Designing a nanobody against thiamine diphosphokinase from Desulfobacterales

Target sequence: MRSIIFANGQMRILPSSIKPIEKNDIIIAADGGLRFCRKFNIIPNLIVGDLDSIDQTQLSEMEDKGVEIIKHPVRKDETDLELSLKVALDKGVSEIIILGALGARWDMTFSNALILAADYLKNMHVRLIDDYQEIICIKNNKKFFLKNHAGFMLSILPISGIAEGITMRGMEYELVNENLPMGSTRGLSNVIIDNDAFIQVNRGKLLVIINTKN

Starting nanobody, numbered sequentially along the chain: DVQLVESGGGLVQPGGSLRLSCAASGRTSDILDTGWFRQAPGKAREFVVAINANGGTKDAVSLEGRFTISRDNAKNTVYLQINSLRPEDTAVYYCASVVEYSSLSISDEDFYEYWGQGTLVTVSS

The two are predicted to dock like this:
Amino acid sequence: MRSIIFANGQMRILPSSIKPIEKNDIIIAADGGLRFCRKFNIIPNLIVGDLDSIDQTQLSEMEDKGVEIIKHPVRKDETDLELSLKVALDKGVSEIIILGALGARWDMTFSNALILAADYLKNMHVRLIDDYQEIICIKNNKKFFLKNHAGFMLSILPISGIAEGITMRGMEYELVNENLPMGSTRGLSNVIIDNDAFIQVNRGKLLVIINTKN
Amino acid sequence: DVQLVESGGGLVQPGGSLRLSCAASGRTSDILDTGWFRQAPGKAREFVVAINANGGTKDAVSLEGRFTISRDNAKNTVYLQINSLRPEDTAVYYCASVVEYSSLSISDEDFYEYWGQGTLVTVSS
Repeated sequence: MRSIIFANGQMRILPSSIKPIEKNDIIIAADGGLRFCRKFNIIPNLIVGDLDSIDQTQLSEMEDKGVEIIKHPVRKDETDLELSLKVALDKGVSEIIILGALGARWDMTFSNALILAADYLKNMHVRLIDDYQEIICIKNNKKFFLKNHAGFMLSILPISGIAEGITMRGMEYELVNENLPMGSTRGLSNVIIDNDAFIQVNRGKLLVIINTKN
Repeated sequence: DVQLVESGGGLVQPGGSLRLSCAASGRTSDILDTGWFRQAPGKAREFVVAINANGGTKDAVSLEGRFTISRDNAKNTVYLQINSLRPEDTAVYYCASVVEYSSLSISDEDFYEYWGQGTLVTVSS
């Protein structure tokens, strides 16, 4: 099963890379992310949030369609996205796609991007997609191959102090076993050249941001 | 390198069940994700089910949940449980694994780097 989470940020398009949405996909609306499900004529499997801000007519319609409602207290230690991720993990999904998570409040935008580095997502295939941008976190010492991405822009951001042993191959500007501290801009605005390009980090965590707009 | 050997294929009756095994050898500690594919006579190879290193699974929707994957890390073996067997399930079943992640889907056969030779499952009549 694949999980698709609609968060409560901004979202303009339904990315072609996730289409078609399959019958066994687990679709989660995190709070106001329900508005994106409605915009794209998608019925979620679950709605996660405090529900105080959701129109009762909409809620009744969703319940009538068999949508599961997971209500939590307004004041919790976890965000709606964080809870939605844990629900997806409990369902035993093979991958998670996060949509609509960026572009609103800056505190939520940064929090949502950084949640990709959470330890409970270790070895989970998680992508955050914002229109034509994809964000992943790499955090093991294995190569990550960027298949069929030649021509796209790519940036890396160290997010765990010093990222050690960064190797980037098949790109306009290559790195070979380089260390980059958090706050470094050396990894910005690269271009993928090869269809077998890869990134590796030996120690630490990187956000990898890929622009797929041609 | 990684070597994969499928076993457990054979002739079964409709409505029966079968468990296939995929035994891994070589660089087994490096294996991340494992998937099962099948190829019926005259058809393209198709995705059946996969398990990621986290233990999450994906199955082909067209197979209606009749196919279940599990893993025994102590034996370096991945299993495919096939239930309610139908004549259209007759195919060669392949396991595949990967040691390096990529941007491809776990259901894409190009995601996988290492492949077994396959085991034949025949469902009578």

All structures and binding outcomes here come from computed models of the complex, not from measurements.

The first round is D59P+S103G+S105A, and the predicted verdict is strongly destabilizing. In the starting binder, Asp59 of CDR2 hydrogen-bonds to target Asn24, Ser103 of CDR3 bonds to the backbone of target Phe145 and Lys147, and Ser105 only grazes target Glu95. Proline has no backbone NH and glycine no hydroxyl, so those bonds may be at risk, but the variant has no reliable placement to inspect. The start remains the working design.

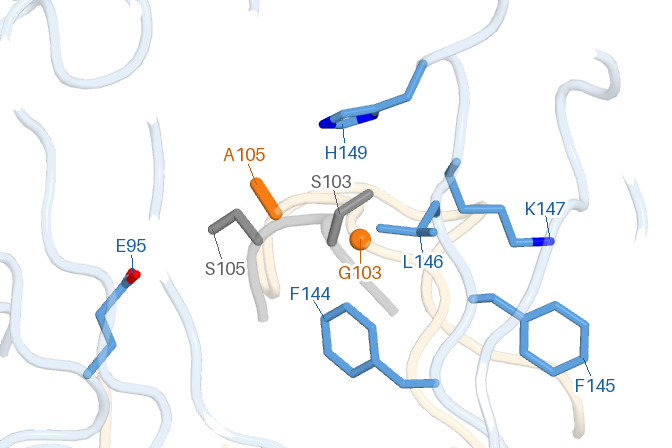
S103G+S105A, laid onto the earlier pose near target Glu95, Phe145 and Lys147, with old side chains gray, new ones orange and target residues blue. These views use one predicted model apiece and draw its polar contacts as dashes; the text counts only contacts that most of the models share.

For L32I+N52L+S102A, the computed call is much worse, and no trustworthy pose emerges. Beforehand, Leu32 of CDR1 rests on target Lys142, Asn52 of CDR2 bonds to the backbone of target Ser94, and Ser102 lies against target Phe145 and Lys147. Leucine cannot make the asparagine's side-chain bond, which is one plausible cause among the three changes. All are dropped.

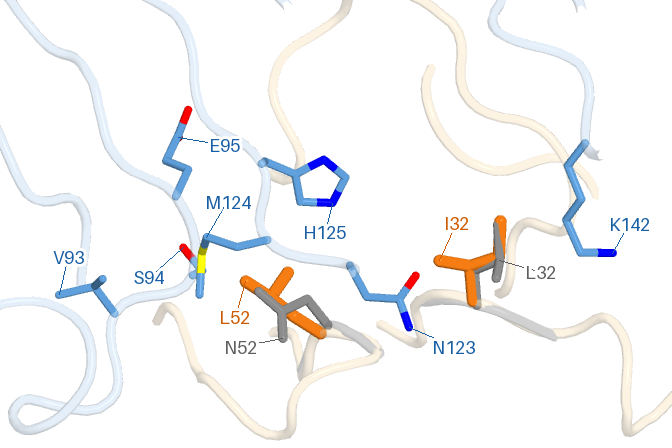
N52L+L32I, laid onto the earlier pose near target Ser94, His125 and Lys142.

Following K58R+Y101L+D110E, the complex shows improved predicted binding. Lys58 in CDR2 makes only glancing contact, whereas arginine packs on target Met1 and forms salt bridges with Glu22 and Glu95, despite the nearby positive charge of target Arg2. In CDR3, Leu101 gives up the tyrosine's packing on target His125, stays on Phe144, and extends its backbone pairing from Phe145 to Lys143. Glu110 just reaches target Asn148. The salt bridges are an attractive explanation, though untested alone. All three changes enter the working design.

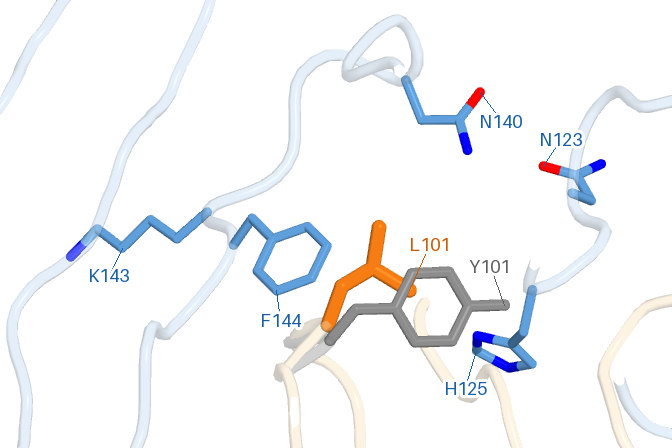
Y101L near target His125, Lys143 and Phe144.

Introduced into the working design, D33E+A53F+T57K+I106V produces a large predicted loss in binding. The original Asp33 hydrogen-bonds to target His125, and Thr57 pairs backbone to backbone with target Met1 and Gly92, while Ala53 and Ile106 are marginal contacts. Added bulk in CDR1 and CDR2 may disturb that close approach, but without a credible pose the cause stays open. The set is discarded.

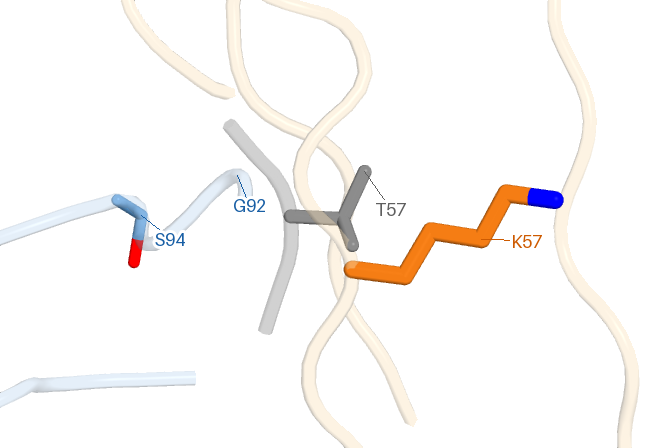
T57K near target Gly92 and Ser94.

V99I+E100G+L104Y+I106V, all in CDR3, is predicted to be stabilizing. Leu104 simply packs on target Lys147; tyrosine keeps that contact, adds His149, and hydrogen-bonds with His125 and the Lys147 backbone. Val106 goes from isoleucine's faint touch on target Ser94 to packing and backbone bonding with Glu95. Meanwhile Ile99 and Gly100 surrender their predecessors' bonds to target Lys142 and Lys143, and binder Leu101 gains target Ile138. The loop appears to settle differently, and all four changes carry forward.

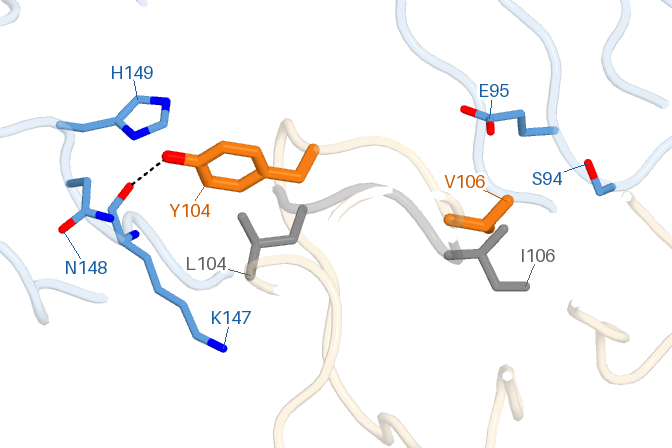
L104Y+I106V near target Glu95, Lys147 and His149.

The modelled call on G100Y+S102D+S103Y+F111L is worse. Tyr100 packs on target Lys143 and Phe145, Asp102 forms a salt bridge with Lys147, and Tyr103 spreads across a patch including Glu134, Phe144 and Ile210. The price is the serines' hydrogen bonds to target His125, Arg127 and His149, along with Phe111's packing on His125. The binder's Leu101 and Val106 lose contacts too. The larger side chains may be displacing a well-seated loop, and none of the changes is kept.

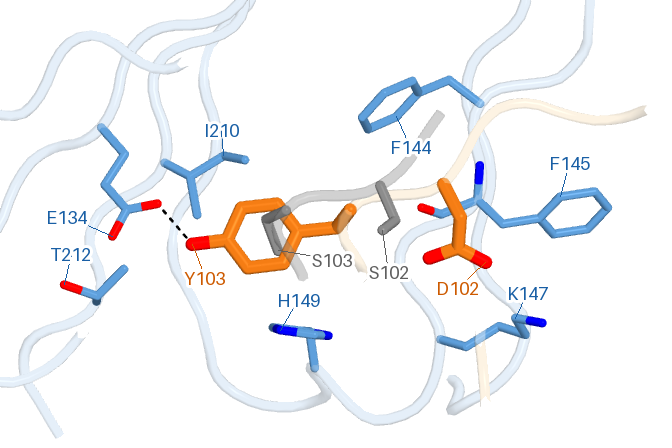
S103Y+S102D near target Glu134, Phe144, Lys147 and Ile210.

After G56S+E110R+Y112F, predicted binding is badly impaired, and the binder cannot be placed with confidence. Gly56 in CDR2 normally skirts target Gly92 to Ser94, while Glu110 and Tyr112 in CDR3 both make backbone bonds to target Lys147. An arginine near that lysine could be repelled, or CDR2 could need glycine's flexibility; this round cannot distinguish them. The working design stands.

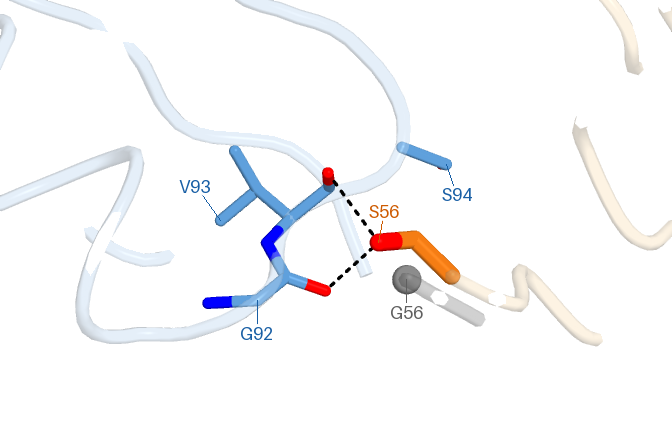
G56S near target Gly92, Val93 and Ser94.

N52F on its own produces a large computed loss, again with no dependable pose. The binder's Asn52 now hydrogen-bonds to the backbone of both target Val93 and Ser94, which a phenyl ring cannot do. Together with the earlier leucine, this suggests that the exposed backbone here needs a compact polar partner. Asn52 stays.

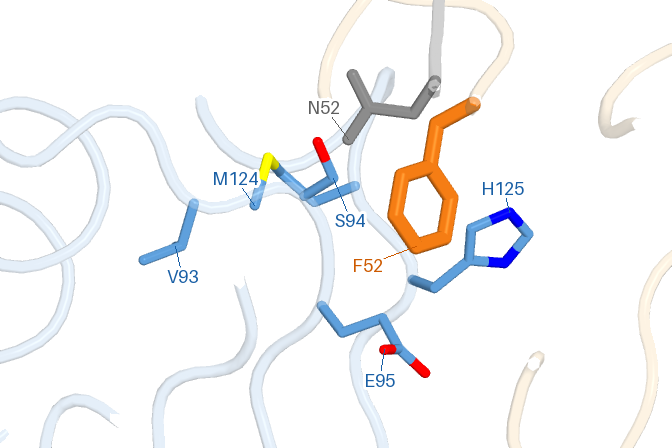
N52F near target Val93, Ser94 and His125.

N54H+S102Y+Y104H is strongly destabilizing in the model. His54 in CDR2 engages the target more than the asparagine does, bonding to the Lys122 backbone and packing on Met124. However, Tyr102 loses serine's backbone bond to target His125 and only brushes Phe145, while His104 holds target Lys147 but lets go of His125 and His149. The CDR3 losses probably outweigh the CDR2 gain, and the set is dropped.

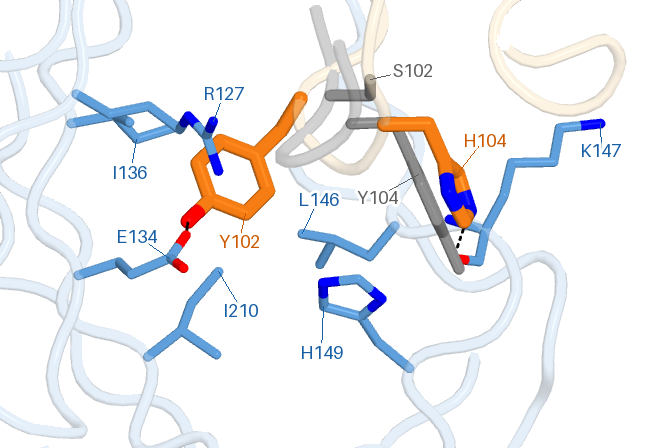
S102Y+Y104H near target Arg127, Lys147 and His149.

For the reversion Y104L, the prediction is worse. Leucine still packs on target Lys147, but the tyrosine's hydrogen bonds and its packing on His149 disappear, as does binder Tyr112's bond to Lys147. This isolates Tyr104 as a contributor, presumably because it combines a broad ring with a hydroxyl at a polar surface. It is retained.

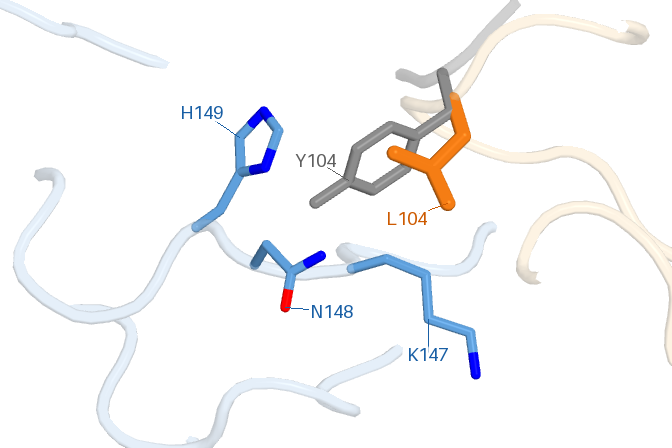
Y104L near target Lys147, Asn148 and His149.

With S105N, the complex shows essentially unchanged predicted binding. The binder's serine hydrogen-bonds to target Glu95, whereas asparagine bonds to Arg127 and the Ser17 backbone. This looks like an even exchange of polar partners, and the working design keeps serine.

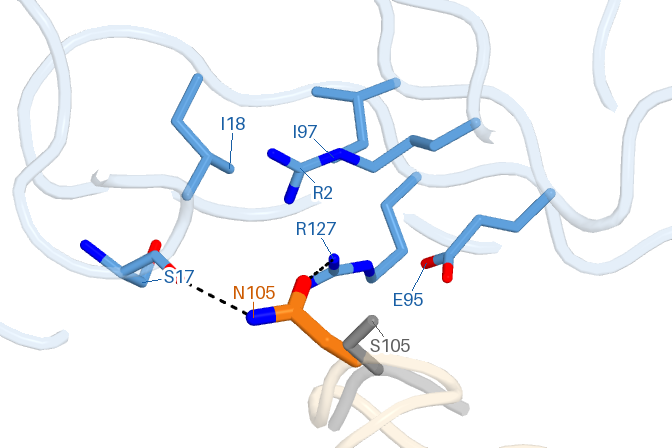
S105N near target Ser17, Glu95 and Arg127.

Introducing F111K produces almost no net change in computed binding. The CDR3 phenylalanine packs on target His125, which lysine hardly reaches, and backbone bonds from binder Val106 and Tyr112 also lapse. The contacts do not explain why this costs so little. Phe111 stays, though it seems dispensable.

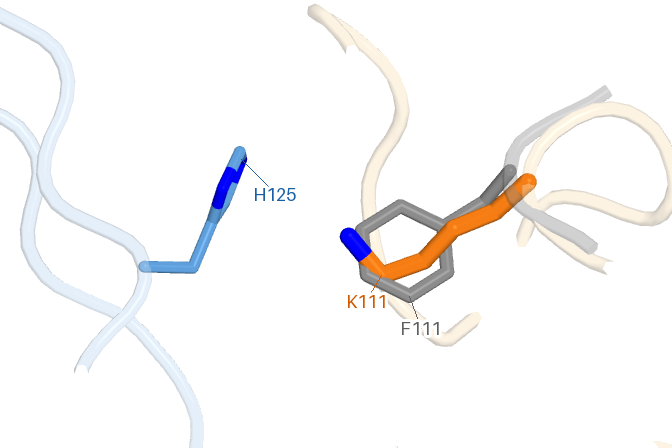
F111K beside target His125.

D30T+N54F+L101N+Y104W receives a strongly destabilizing prediction and yields no convincing pose. The binder's Asp30 and Asn54 are peripheral by now, but Leu101 packs on target Ile138 and Phe144, and Tyr104 holds Lys147 and His149. Asparagine is a poor match for the first, hydrophobic patch, and tryptophan may be too large for the second site. Neither can be singled out, and nothing is kept.

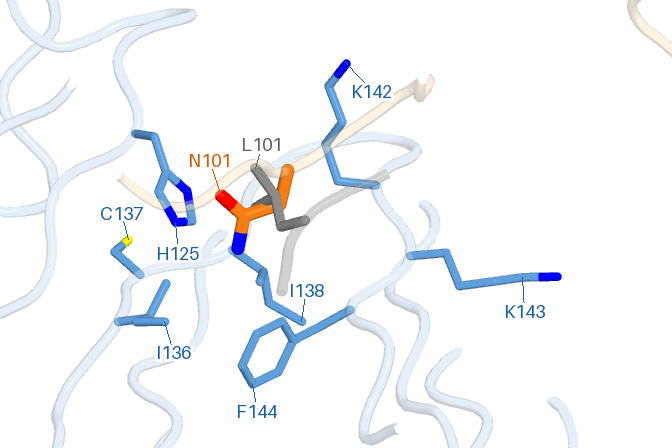
L101N, laid onto the earlier pose near target Ile136, Ile138 and Phe144.

The computed call for T57A is no appreciable difference. Alanine preserves the threonine's backbone pairing with target Met1, although the binder's framework Val61 slips off target Asn24. The main chain seems to do the work at this CDR2 position, so trimming the side chain is tolerated. Thr57 remains.

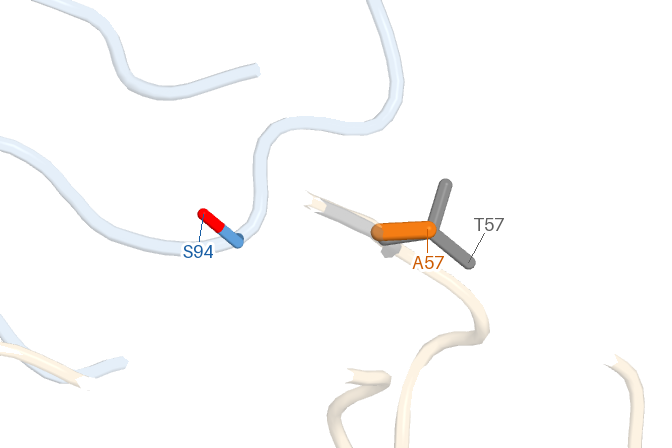
T57A beside target Ser94.

Following S102W, predicted binding is severely impaired, with no reliable pose. The binder's Ser102 makes a backbone bond to target His125 and sits between other CDR3 residues that grip the target, so an indole probably has no room. Aspartate and tyrosine both lost that bond, though alanine also appeared in a losing set, so smallness alone may not suffice. Serine is kept.

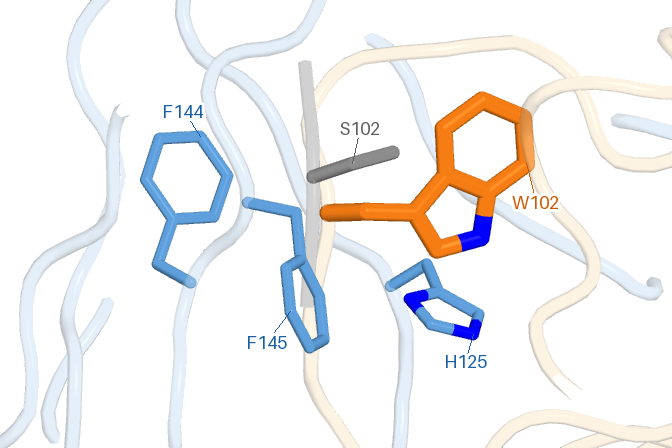
S102W near target His125, Phe144 and Phe145.

In the working design, S103T+Y104L+E113D produces a large predicted loss. Thr103 keeps serine's bonds to target Arg127 and His149 and adds packing, while Asp113 trades glutamate's packing on target Phe145 for a salt bridge with Lys147. Leu104 again forfeits the tyrosine's bonds, and binder Leu101 leaves target Ile138. The loss exceeds that of Y104L alone, suggesting that the other changes add to the cost despite their new contacts. All are discarded.

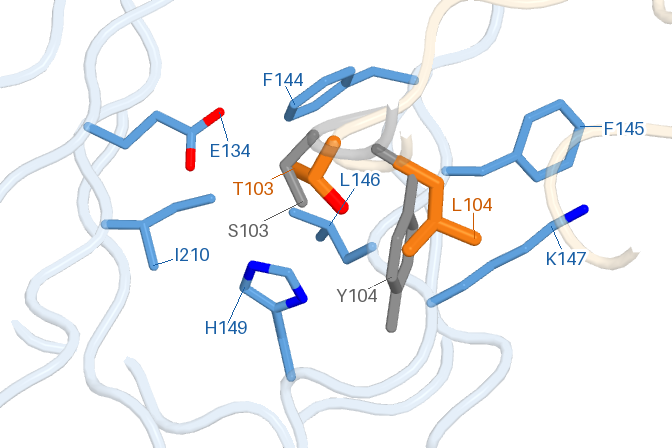
S103T+Y104L near target Phe144, Lys147 and His149.

L101Y is stabilizing by prediction. Tyrosine keeps leucine's packing on target Ile138 and Phe144 and its backbone pairing with Lys143 and Phe145, then adds packing on Ile136 and Lys142 and a hydrogen bond to the Lys139 backbone. This restores the starting residue, which originally leaned on target His125 instead. The remodelled CDR3 apparently presents the ring differently, letting it cover the hydrophobic patch and reach a polar partner beyond. The change carries forward.

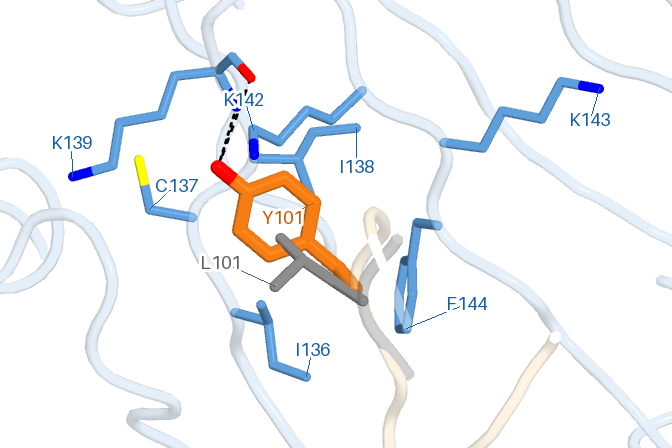
L101Y near target Ile136, Ile138, Lys139 and Phe144.

For D33N, the predicted call is better. By now this CDR1 residue no longer bonds to target His125, and both aspartate and asparagine only skim target Ser94, so the contacts do not account for the gain. Removing a negative charge near target Glu95 might help, but that is conjecture. Asn33 is kept.

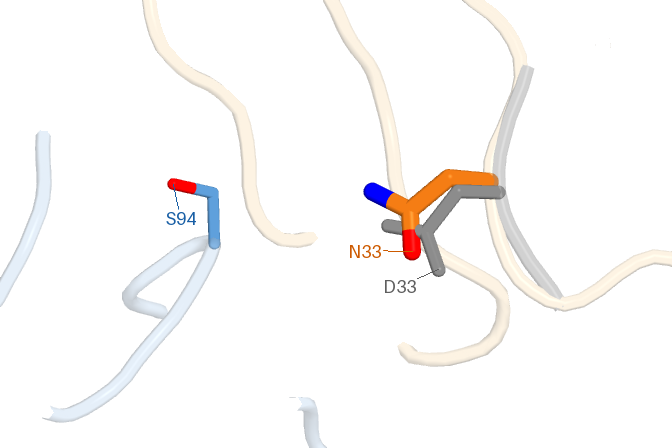
D33N beside target Ser94.

That design is the best overall, with a confidently modelled interface and far better predicted binding than the start. It carries D33N+K58R+V99I+E100G+L104Y+I106V+D110E, with position 101 back to tyrosine.

Final sequence: DVQLVESGGGLVQPGGSLRLSCAASGRTSDILNTGWFRQAPGKAREFVVAINANGGTRDAVSLEGRFTISRDNAKNTVYLQINSLRPEDTAVYYCASVIGYSSYSVSDEEFYEYWGQGTLVTVSS

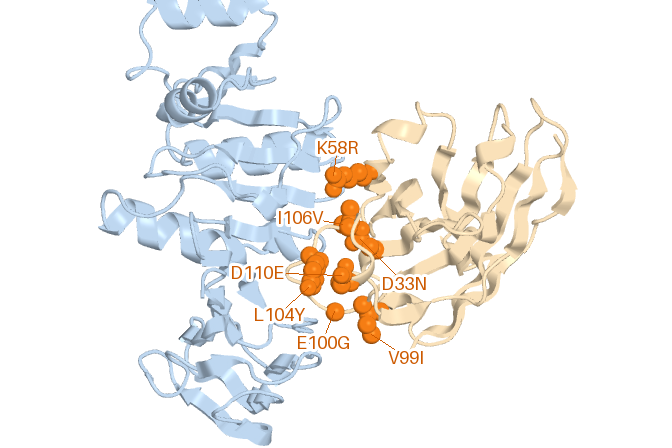
The whole final complex, with the target pale blue, the binder pale orange and side chains that differ from the start as orange spheres.

The predictions favor a binder whose CDR3 pairs with the target backbone at Lys143 and Phe145 and presents two tyrosines. Tyr101 covers target Ile138 and Phe144 and bonds to Lys139, while Tyr104 lies on target Lys147 and His149. Each outperforms leucine in a single change. Between them, serines at binder positions 102 and 103 fare best, and Ser105 and Val106 meet target Glu95.

In CDR2, the models favor the compact amide of Asn52 against the backbone of target Val93 and Ser94, and a main-chain bond from position 57 to target Met1. Arg58 bridging target Glu22 and Glu95 suits the site, though it is never tested alone. In CDR1, neutral asparagine is preferred to aspartate at 33. There is some latitude elsewhere in the binder, with alanine tolerated at 57, asparagine at 105 and lysine at 111.

The predictions argue against hydrophobic replacements at binder position 52, bulk at 102 and giving up either tyrosine. They also caution against judging a change by its new contacts alone, since several variants gain salt bridges or packing while loosening the existing CDR3 grip, and are predicted to bind less well.